# Replacements in an antibody Fv against 3-dehydroquinate dehydratase

Target, 3-dehydroquinate dehydratase: MKILVIQGPNLNMLGHRDPRLYGMVTLDQIHEIMQTFVKQGNLDVELEFFQTNFEGEIIDKIQESVGSDYEGIIINPGAFSHTSIAIADAIMLAGKPVIEVHLTNIQAREEFRKNSYTGAACGGVIMGFGPLGYNMALMAMVNILAEMKAFQEAQKNNPNNPINNQK

Starting Fv, numbered sequentially along each chain: VH: EVQLVESGGGLVKPGGSLKLSCTASGFTFSKYDMSWVRQTPEKRLEWVAFINKDGDITYYPDTVKGRFTISRDNAENTLYLQMSSLKSEDTAIYYCARHDPSFPAYWGLGTTLTVSS VL: DIQMTQSPSSLSASLGGRVTITCKASQDTNFIFAWYQHKPGKGPRLLIHYVLILLPGIPSRFSGSGSGRDYSFSISNLEPEDVATYYCLQLSSDDSFGAGTKLELK

Co-folded model of the target and the binder:
Amino acid sequence: MKILVIQGPNLNMLGHRDPRLYGMVTLDQIHEIMQTFVKQGNLDVELEFFQTNFEGEIIDKIQESVGSDYEGIIINPGAFSHTSIAIADAIMLAGKPVIEVHLTNIQAREEFRKNSYTGAACGGVIMGFGPLGYNMALMAMVNILAEMKAFQEAQKNNPNNPINNQK
Amino acid sequence: EVQLVESGGGLVKPGGSLKLSCTASGFTFSKYDMSWVRQTPEKRLEWVAFINKDGDITYYPDTVKGRFTISRDNAENTLYLQMSSLKSEDTAIYYCARHDPSFPAYWGLGTTLTVSS
Amino acid sequence: DIQMTQSPSSLSASLGGRVTITCKASQDTNFIFAWYQHKPGKGPRLLIHYVLILLPGIPSRFSGSGSGRDYSFSISNLEPEDVATYYCLQLSSDDSFGAGTKLELK
């Protein structure tokens, strides 16, 4: 399985300069936590990581995934969760499972942060578990992709499927 | 086996300087983030400095910022802590620690710094 | 800054017994939270990270739980080798260790 991990604006600053604002855990450490999880669990998963501060680059990356060998997307869109209808639209058109992750519990934040436009377009949202949330998203993604594959195999063998009745 | 051996501790007068070293073996040093953590005479643990695997991200608490510098030499498998303007409250056992990957997981036995007149 | 209040500062218990140590944080740690064991003459040993996940080789009689600001660490079936000082650590904001809990046998 090939899974794209998208990290939105300011996440490159995790562990930088002011830990009261950005915490002590770096983005590279988060990615290493995910890679270690794949290895220790013997998961048949390849992770690709992408970070940007630009809304359009997130949209472009999601669009590039259409027709590619990426099977799912794990995304932390940062503050764009609360503002970007454009990213939400890109997610809805991705044609593959997307899971949103936040390091903090956004329901415990300012009122404007409680609404996630991008989260509404995702298959699920995981928040408030820090870096562990990415491993939770990864396990969810693996299970979702396995269920989708099983459903697709069942549809190929279904006598009521018009494709199976074509000559 | 992961091994971390600290050295360079000793007795220093207030205002003095000292450089600690930590030699690493049993793992690929350049793949791991590293820290210095100290234990005070009161048995409190205090994080002193952090450096990532590439050396381009460092962190210092306000108590040592501007006085202490963490560095690493990945070719020599060695972590350093340069300390200056030493104060009596810097008296502690200083541990070298390897992150795995977020939390300091493997620690040396420590080297003792005493700052006293 | 996240303030960590670790309780109790010391405790005494019998072999085969159970002990519980708590840490209360002044803010949510977002599960970036760990427990350490420290014995004299050795470096600290990471027992549990992300609140509840035991490191490889740590016996299952050690456990952690909690969320938000309130965290607990327990040892069941106490053994002589469990005599040590135990510390909590959070890394959600800046780093802070708890003040430590010294465990002794009766």
């Amino acid at each position: 399985m090939k899974i794209l991990v998208i990290q939105g604006p300011n996440l490159n600053m995790l562990g930088h300069r002011d830990p009261r604002l950005y915490g002590m855990v770096t983005l590279d450490q988060i990615h290493e936590i995910m890679q270690t999880f794949v290895k220790q669990g013997n998961l048949d998963v390849e992770l690709e990581f992408f970070q940007t501060n630009f809304e359009g680059e997130i949209i472009d990356k999601i669009q590039e995934s259409v027709g590619s060998d990426y099977e799912g997307i794990i995304i932390n869109p940062g503050a764009f969760s609360h503002t970007s209808i454009a990213i939400a639209d890109a997610i809805m058109l991705a044609g593959k499972p997307v899971i949103e992750v936040h390091l903090t519990n956004i329901q415990a934040r300012e009122e404007f942060r409680k609404n996630s436009y991008t989260g509404a377009a995702c298959g699920g949202v995981i928040m408030g578990f820090g870096p562990l949330g990415y491993n939770m998203a990864l396990m969810a993604m693996v299970n979702i992709l396995a269920e989708m594959k099983a459903f697709q195999e069942a549809q190929k063998n279904n006598p009521n499927n018009p494709i199976n009745n074509q000559k | 086996e992961v091994q971390l051996v600290e050295s360079g501790g000793g007795l220093v007068k207030p205002g003095g300087s000292l450089k600690l070293s930590c030699t690493a073996s049993g793992f690929t040093f350049s793949k791991y983030d590293m820290s210095w953590v100290r234990q005070t005479p009161e048995k409190r643990l205090e994080w002193v400095a952090f450096i990532n695997k590439d050396g381009d991200i460092t962190y210092y608490p306000d108590t040592v910022k501007g006085r202490f510098t963490i560095s690493r030499d990945n070719a020599e498998n060695t972590l350093y802590l340069q300390m200056s303007s030493l104060k009596s409250e810097d008296t502690a056992i200083y541990y070298c620690a390897r992150h795995d990957p977020s939390f300091p997981a493997y620690w040396g036995l420590g080297t003792t710094l005493t700052v006293s007149s | 800054d996240i303030q960590m209040t670790q309780s109790p500062s010391s405790l005494s218990a019998s072999l085969g017994g159970r002990v519980t140590i708590t840490c209360k944080a002044s803010q949510d740690t977002n599960f970036i939270f760990a427990w350490y064991q420290h014995k004299p003459g050795k470096g600290p040993r990471l027992l549990i990270h992300y609140v509840l996940i035991l490191l490889p080789g740590i016996p299952s009689r050690f456990s952690g739980s909690g969320s938000g600001r309130d965290y607990s660490f327990s040892i069941s079936n106490l053994e002589p080798e469990d005599v040590a000082t135990y510390y909590c650590l959070q890394l959600s904001s800046d780093d802070s260790f708890g003040a430590g809990t010294k465990l002794e046998l009766k």

All structures and binding outcomes here were computed, with no measurements behind them.

## VH I57Y

This mutant's predicted affinity stayed about level with the starting design, which remained the current lead. In CDR-H2, Ile57 had rested against target His16. Tyrosine touched both Gly15 and His16 and hydrogen-bonded to their backbone, but the added contacts brought no clear benefit.

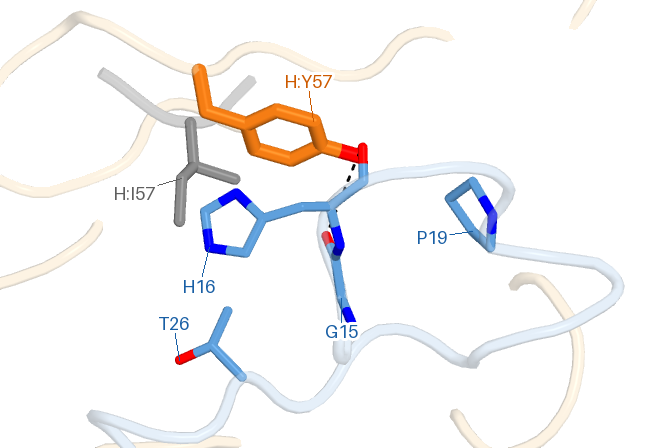
VH I57Y near target Gly15, His16, Pro19 and Thr26, with the old side chain gray, the new one orange and target residues blue. Dashes in these pictures mark polar contacts in a single prediction; some don't hold up in repeat predictions, and the text doesn't count them.

## VH P101L

P101L came out as a predicted regression from the current lead. In CDR-H3, Pro101 had lain against target helix residues Gln29, Glu32 and Ile33, its backbone hydrogen-bonded to Gln29. The mutant could not be placed reliably, perhaps because the loop needed proline's rigidity.

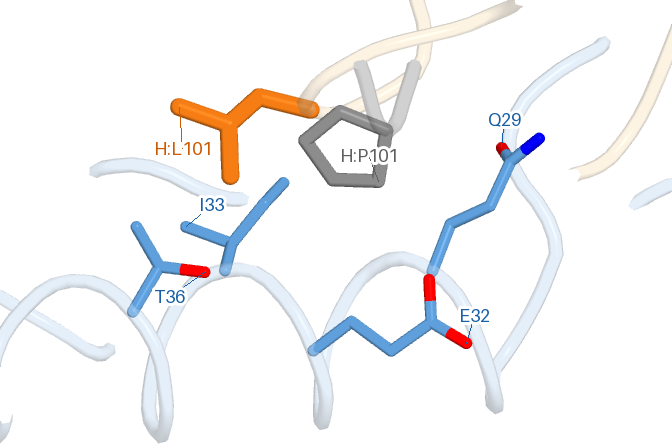
VH P101L overlaid on the earlier pose, with target Gln29, Glu32, Ile33 and Thr36.

## VL S93P

After S93P, the binder was predicted to lose affinity. Ser93 in CDR-L3 had only grazed target Pro19, Arg20, Gly23 and Met24. With so little contact to lose, the mutant's uncertain placement may have reflected proline distorting the loop.

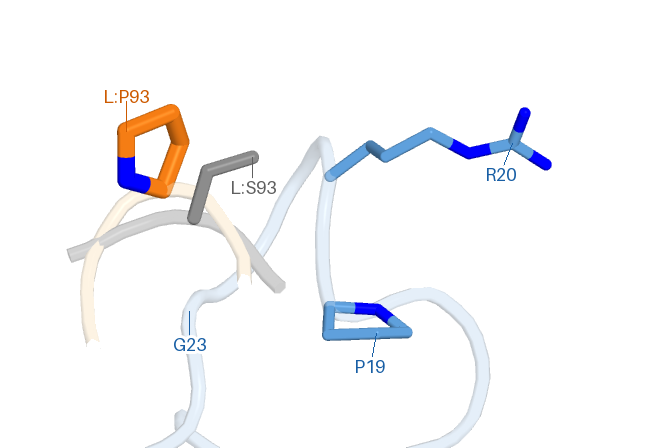
VL S93P overlaid on the earlier pose, with target Pro19, Arg20 and Gly23.

## VH S102Q

This mutant's predicted affinity rose far above the current lead's, and the replacement was kept. Ser102 in CDR-H3 had touched target Val25; glutamine held that contact and also reached Gln29. VL Ile32 meanwhile traded target Val25 for Gly130. The longer polar side chain plausibly filled space that serine had left open.

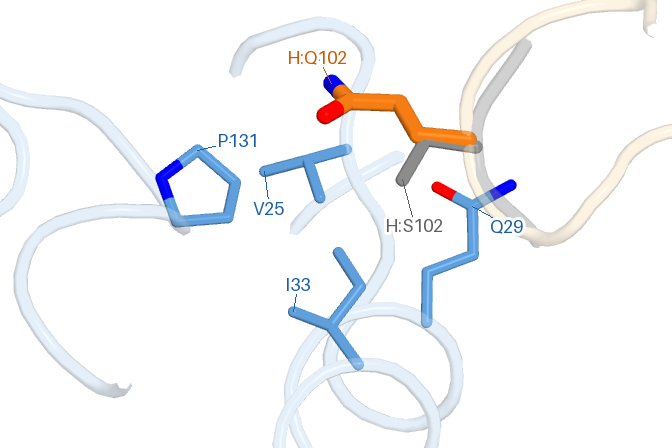
VH S102Q with target Val25, Gln29, Ile33 and Pro131.

## VL D94L

D94L registered as a large computed regression. In the current lead, Asp94 of CDR-L3 had merely brushed target Met24. Leucine left no dependable binding arrangement, a result that this faint contact did not explain.

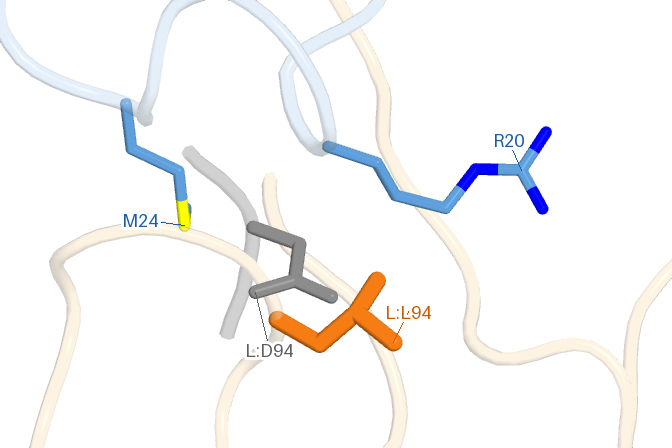
VL D94L with target Arg20 and Met24.

## VH I57R/P101L

After I57R/P101L, the binder showed a large predicted loss in affinity. VH Ile57 had contacted target Gly15, His16 and Thr26, and VH Pro101 the helix around Gln29. No trustworthy complex emerged. P101L had already been unfavorable alone, but arginine's share could not be separated here.

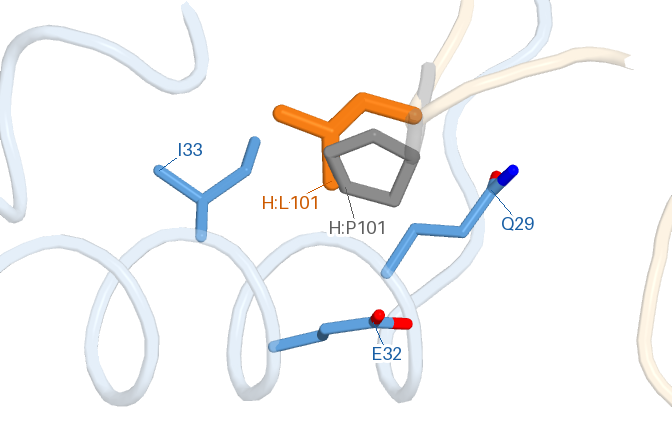
VH P101L with target Gln29, Glu32 and Ile33.

## VL Y50F/L91R

This mutant's predicted affinity sank far below the current lead's. Tyr50 in CDR-L2 had leaned on target Pro131 and Leu132, and Leu91 in CDR-L3 on target Met24. The mutant's position was unresolved. Either losing the hydroxyl or putting a charge beside methionine could have been responsible.

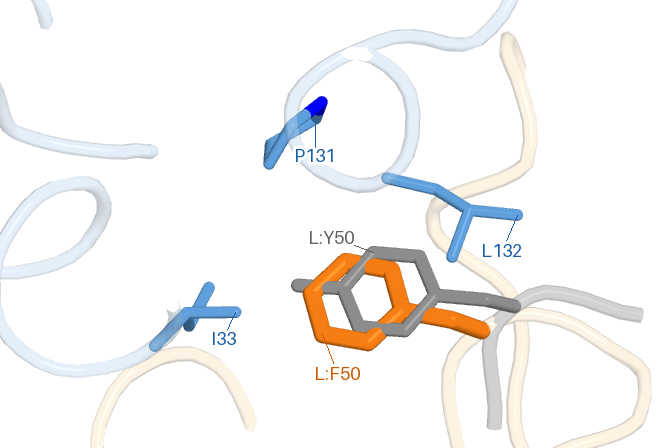
VL Y50F with target Ile33, Pro131 and Leu132.

## VL L91E

L91E was a steep predicted step backward. Exchanging the leucine beside target Met24 for glutamate left no credible bound model. Mutants with either charge here had now fared badly, suggesting a preference for a nonpolar side chain, since charged groups are costly to remove from water.

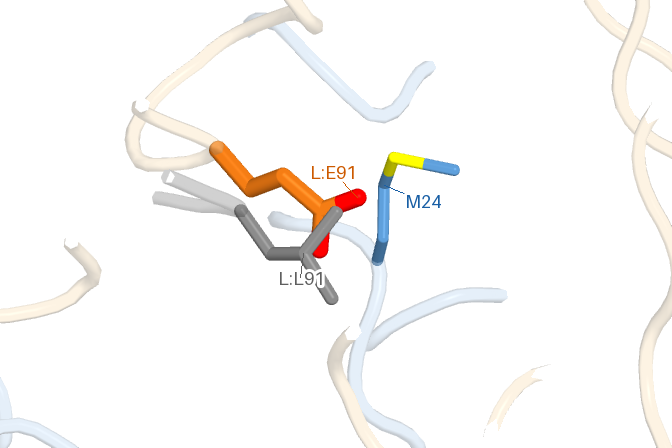
VL L91E with target Met24.

## VL N30D

After N30D, modelled affinity fell sharply. Asn30 in CDR-L1 had touched target Thr104 and shared a backbone-to-backbone hydrogen bond with Gly130. The mutant had no reliable placement. Aspartate has nearly the same shape, so its negative charge was the likelier cause.

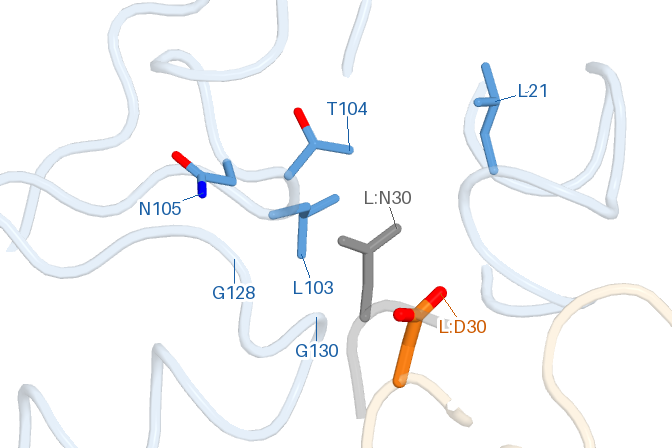
VL N30D with target Leu103, Thr104, Asn105, Gly128 and Gly130.

## VL D94L/D95M

This mutant's predicted affinity rose, and it became the current lead. Both CDR-L3 aspartates had only skimmed target Met24. VL Leu94 now lay against target Pro19 and Arg20, with a backbone hydrogen bond to Pro19, while VL Met95 met target Met24.

Elsewhere, VH Phe50 gained contact with target Met24 as VL Leu91 lost it, and VH Tyr59 bonded to the target Gly15 backbone. VH Gln102 lost target Gln29. One like-charge pairing disappeared (VH Asp54, target Asp28) and another appeared (VH Lys65, target Arg20).

Nonpolar side chains plausibly suited this proline and methionine patch. Because D94L alone had fared badly, the gain evidently required D95M, either by itself or in partnership.

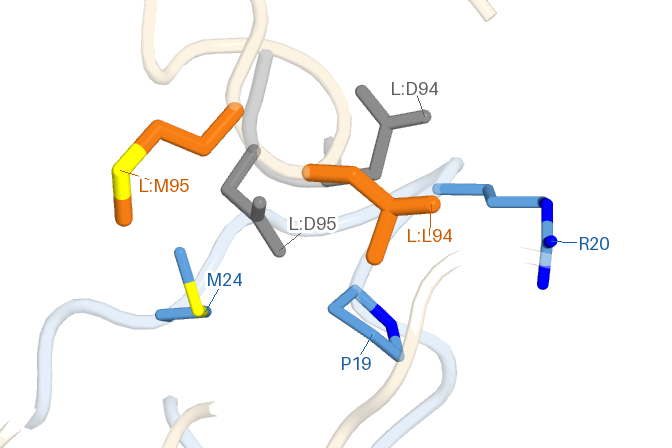
VL D94L/D95M with target Pro19, Arg20 and Met24.

## VH Y59P/VL L94I

This pair marked a large predicted regression. In CDR-H2, proline kept Tyr59's contacts with target Pro19 and Met24 but lost the hydrogen bond to Gly15. VL Ile94 still touched target Pro19 and Arg20, without leucine's backbone bond. Other VL contacts also shifted. The missing bonds may have mattered, but neither replacement was tested alone.

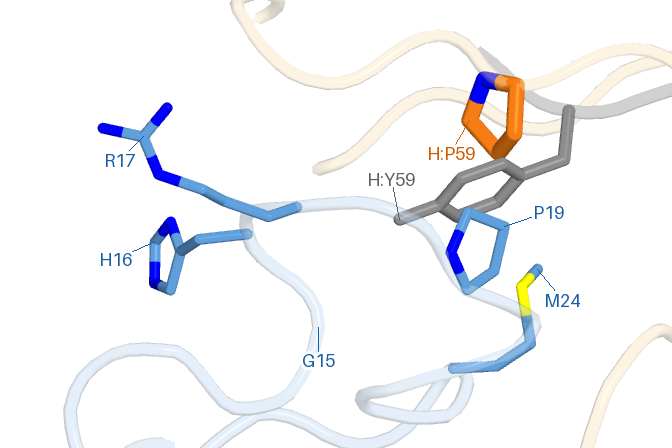
VH Y59P with target Gly15, His16, Arg17, Pro19 and Met24.

## VH Q102A

After Q102A, the binder was expected to bind far more weakly than the current lead. Alanine touched target Val25 just as glutamine had, so the contacts did not explain the loss. Together with the earlier serine, it suggested that small side chains served this position poorly.

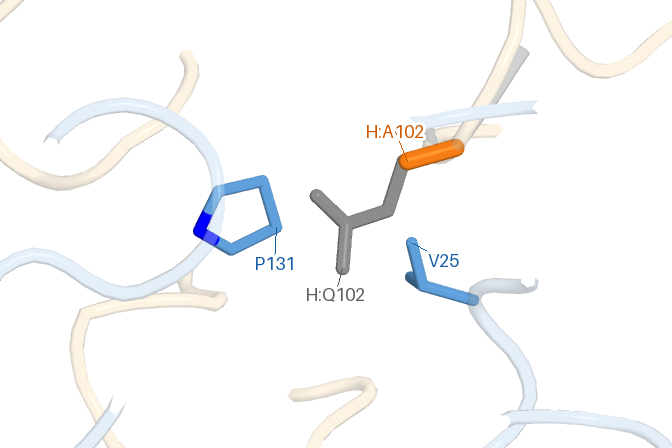
VH Q102A with target Val25 and Pro131.

## VL F31H/L94S

This mutant's computed affinity dropped far below the current lead's. Phe31 in CDR-L1 had rested on target Phe129, and VL Leu94 on target Pro19 and Arg20. No convincing complex was found. Both replacements made nonpolar contact residues polar, and either could have caused the loss.

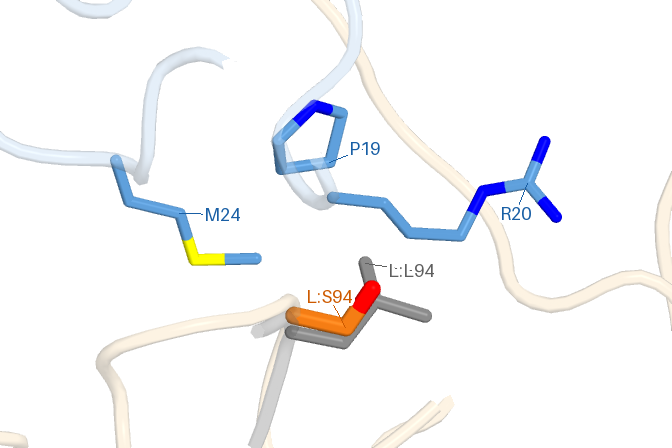
VL L94S with target Pro19, Arg20 and Met24.

## VH P101D

P101D amounted to a large predicted setback. Proline had sat against target Gln29 and Ile33, whereas aspartate scarcely reached Ile33. VL Tyr50 also lost target Pro131, and VL Ser93 lost target Arg20. As with leucine, giving up the compact, rigid ring seemed costly.

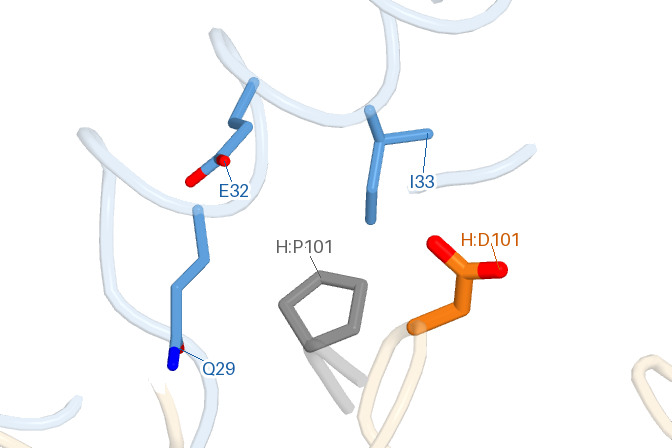
VH P101D with target Gln29, Glu32 and Ile33.

## VH I57R

After I57R, the binder showed a predicted gain in affinity and became the current lead. Isoleucine had touched target His16; arginine added contact with Gly15 and a hydrogen bond to its backbone, although VL Met95 lost target Met24. A long, flexible hydrogen-bond donor may have suited this target loop. Bonding alone seemed insufficient, since tyrosine had earlier bonded there without benefit.

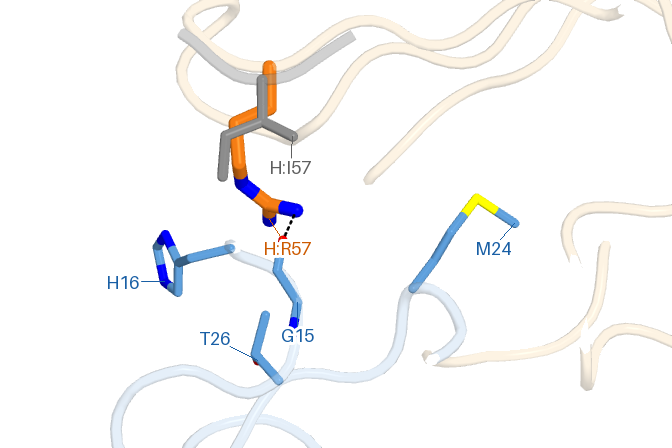
VH I57R with target Gly15, His16, Met24 and Thr26.

## VH R57Y

This mutant's predicted affinity fell far below the current lead's. It gave up the arginine that had engaged target Gly15 and His16, and its placement became uncertain. Tyrosine had matched isoleucine in the starting design, so its fit may have depended on the surrounding replacements.

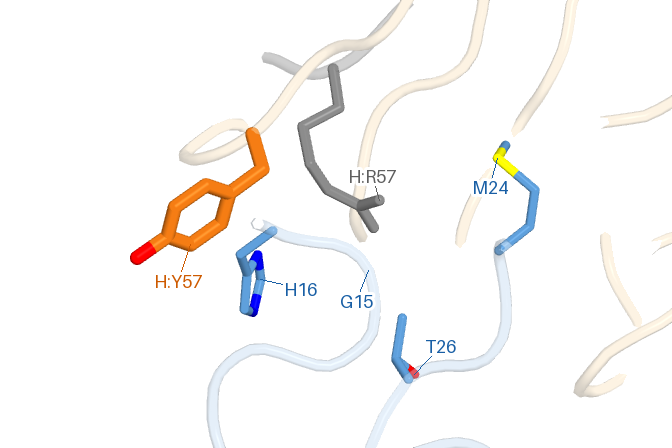
VH R57Y with target Gly15, His16, Met24 and Thr26.

## The final design and what the predictions favored

The best design carried VH I57R/S102Q and VL D94L/D95M. It was predicted to bind far better than the start, with a confidently modelled interface.

Final Fv: VH: EVQLVESGGGLVKPGGSLKLSCTASGFTFSKYDMSWVRQTPEKRLEWVAFINKDGDRTYYPDTVKGRFTISRDNAENTLYLQMSSLKSEDTAIYYCARHDPQFPAYWGLGTTLTVSS VL: DIQMTQSPSSLSASLGGRVTITCKASQDTNFIFAWYQHKPGKGPRLLIHYVLILLPGIPSRFSGSGSGRDYSFSISNLEPEDVATYYCLQLSSLMSFGAGTKLELK

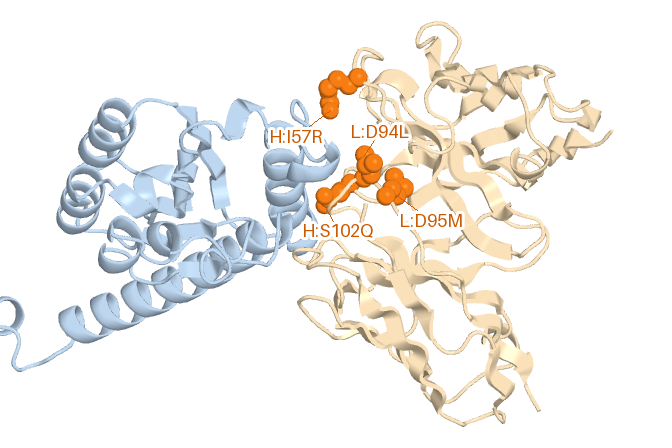
The whole final complex, with the target pale blue, the binder pale orange and side chains that differ from the start as orange spheres.

Along the target stretch from Gly15 to Met24, the predictions favored backbone hydrogen bonds combined with close packing. Arginine at VH 57 and tyrosine at VH 59 both reached the target Gly15 backbone. Leucine at VL 94 covered target Pro19 and Arg20, but was favored only alongside methionine at VL 95. Framework residues VH Asp62 and VL Asp1, neither of them varied, formed salt bridges with target Arg20.

At target Val25 and the adjoining helix, the predictions favored rigid proline at VH 101 and glutamine over smaller residues at VH 102. Aromatic VL Phe31 and Tyr50 covered the nonpolar patch of target Phe129, Pro131 and Leu132, though neither was tested alone.

The predictions argued against charge at VL 91, aspartate at VL 30, proline at VL 93, and exchanging VH Arg57 for tyrosine. They also favored judging replacements in context, since VL D94L and VH I57R each appeared in a losing mutant before joining the final design.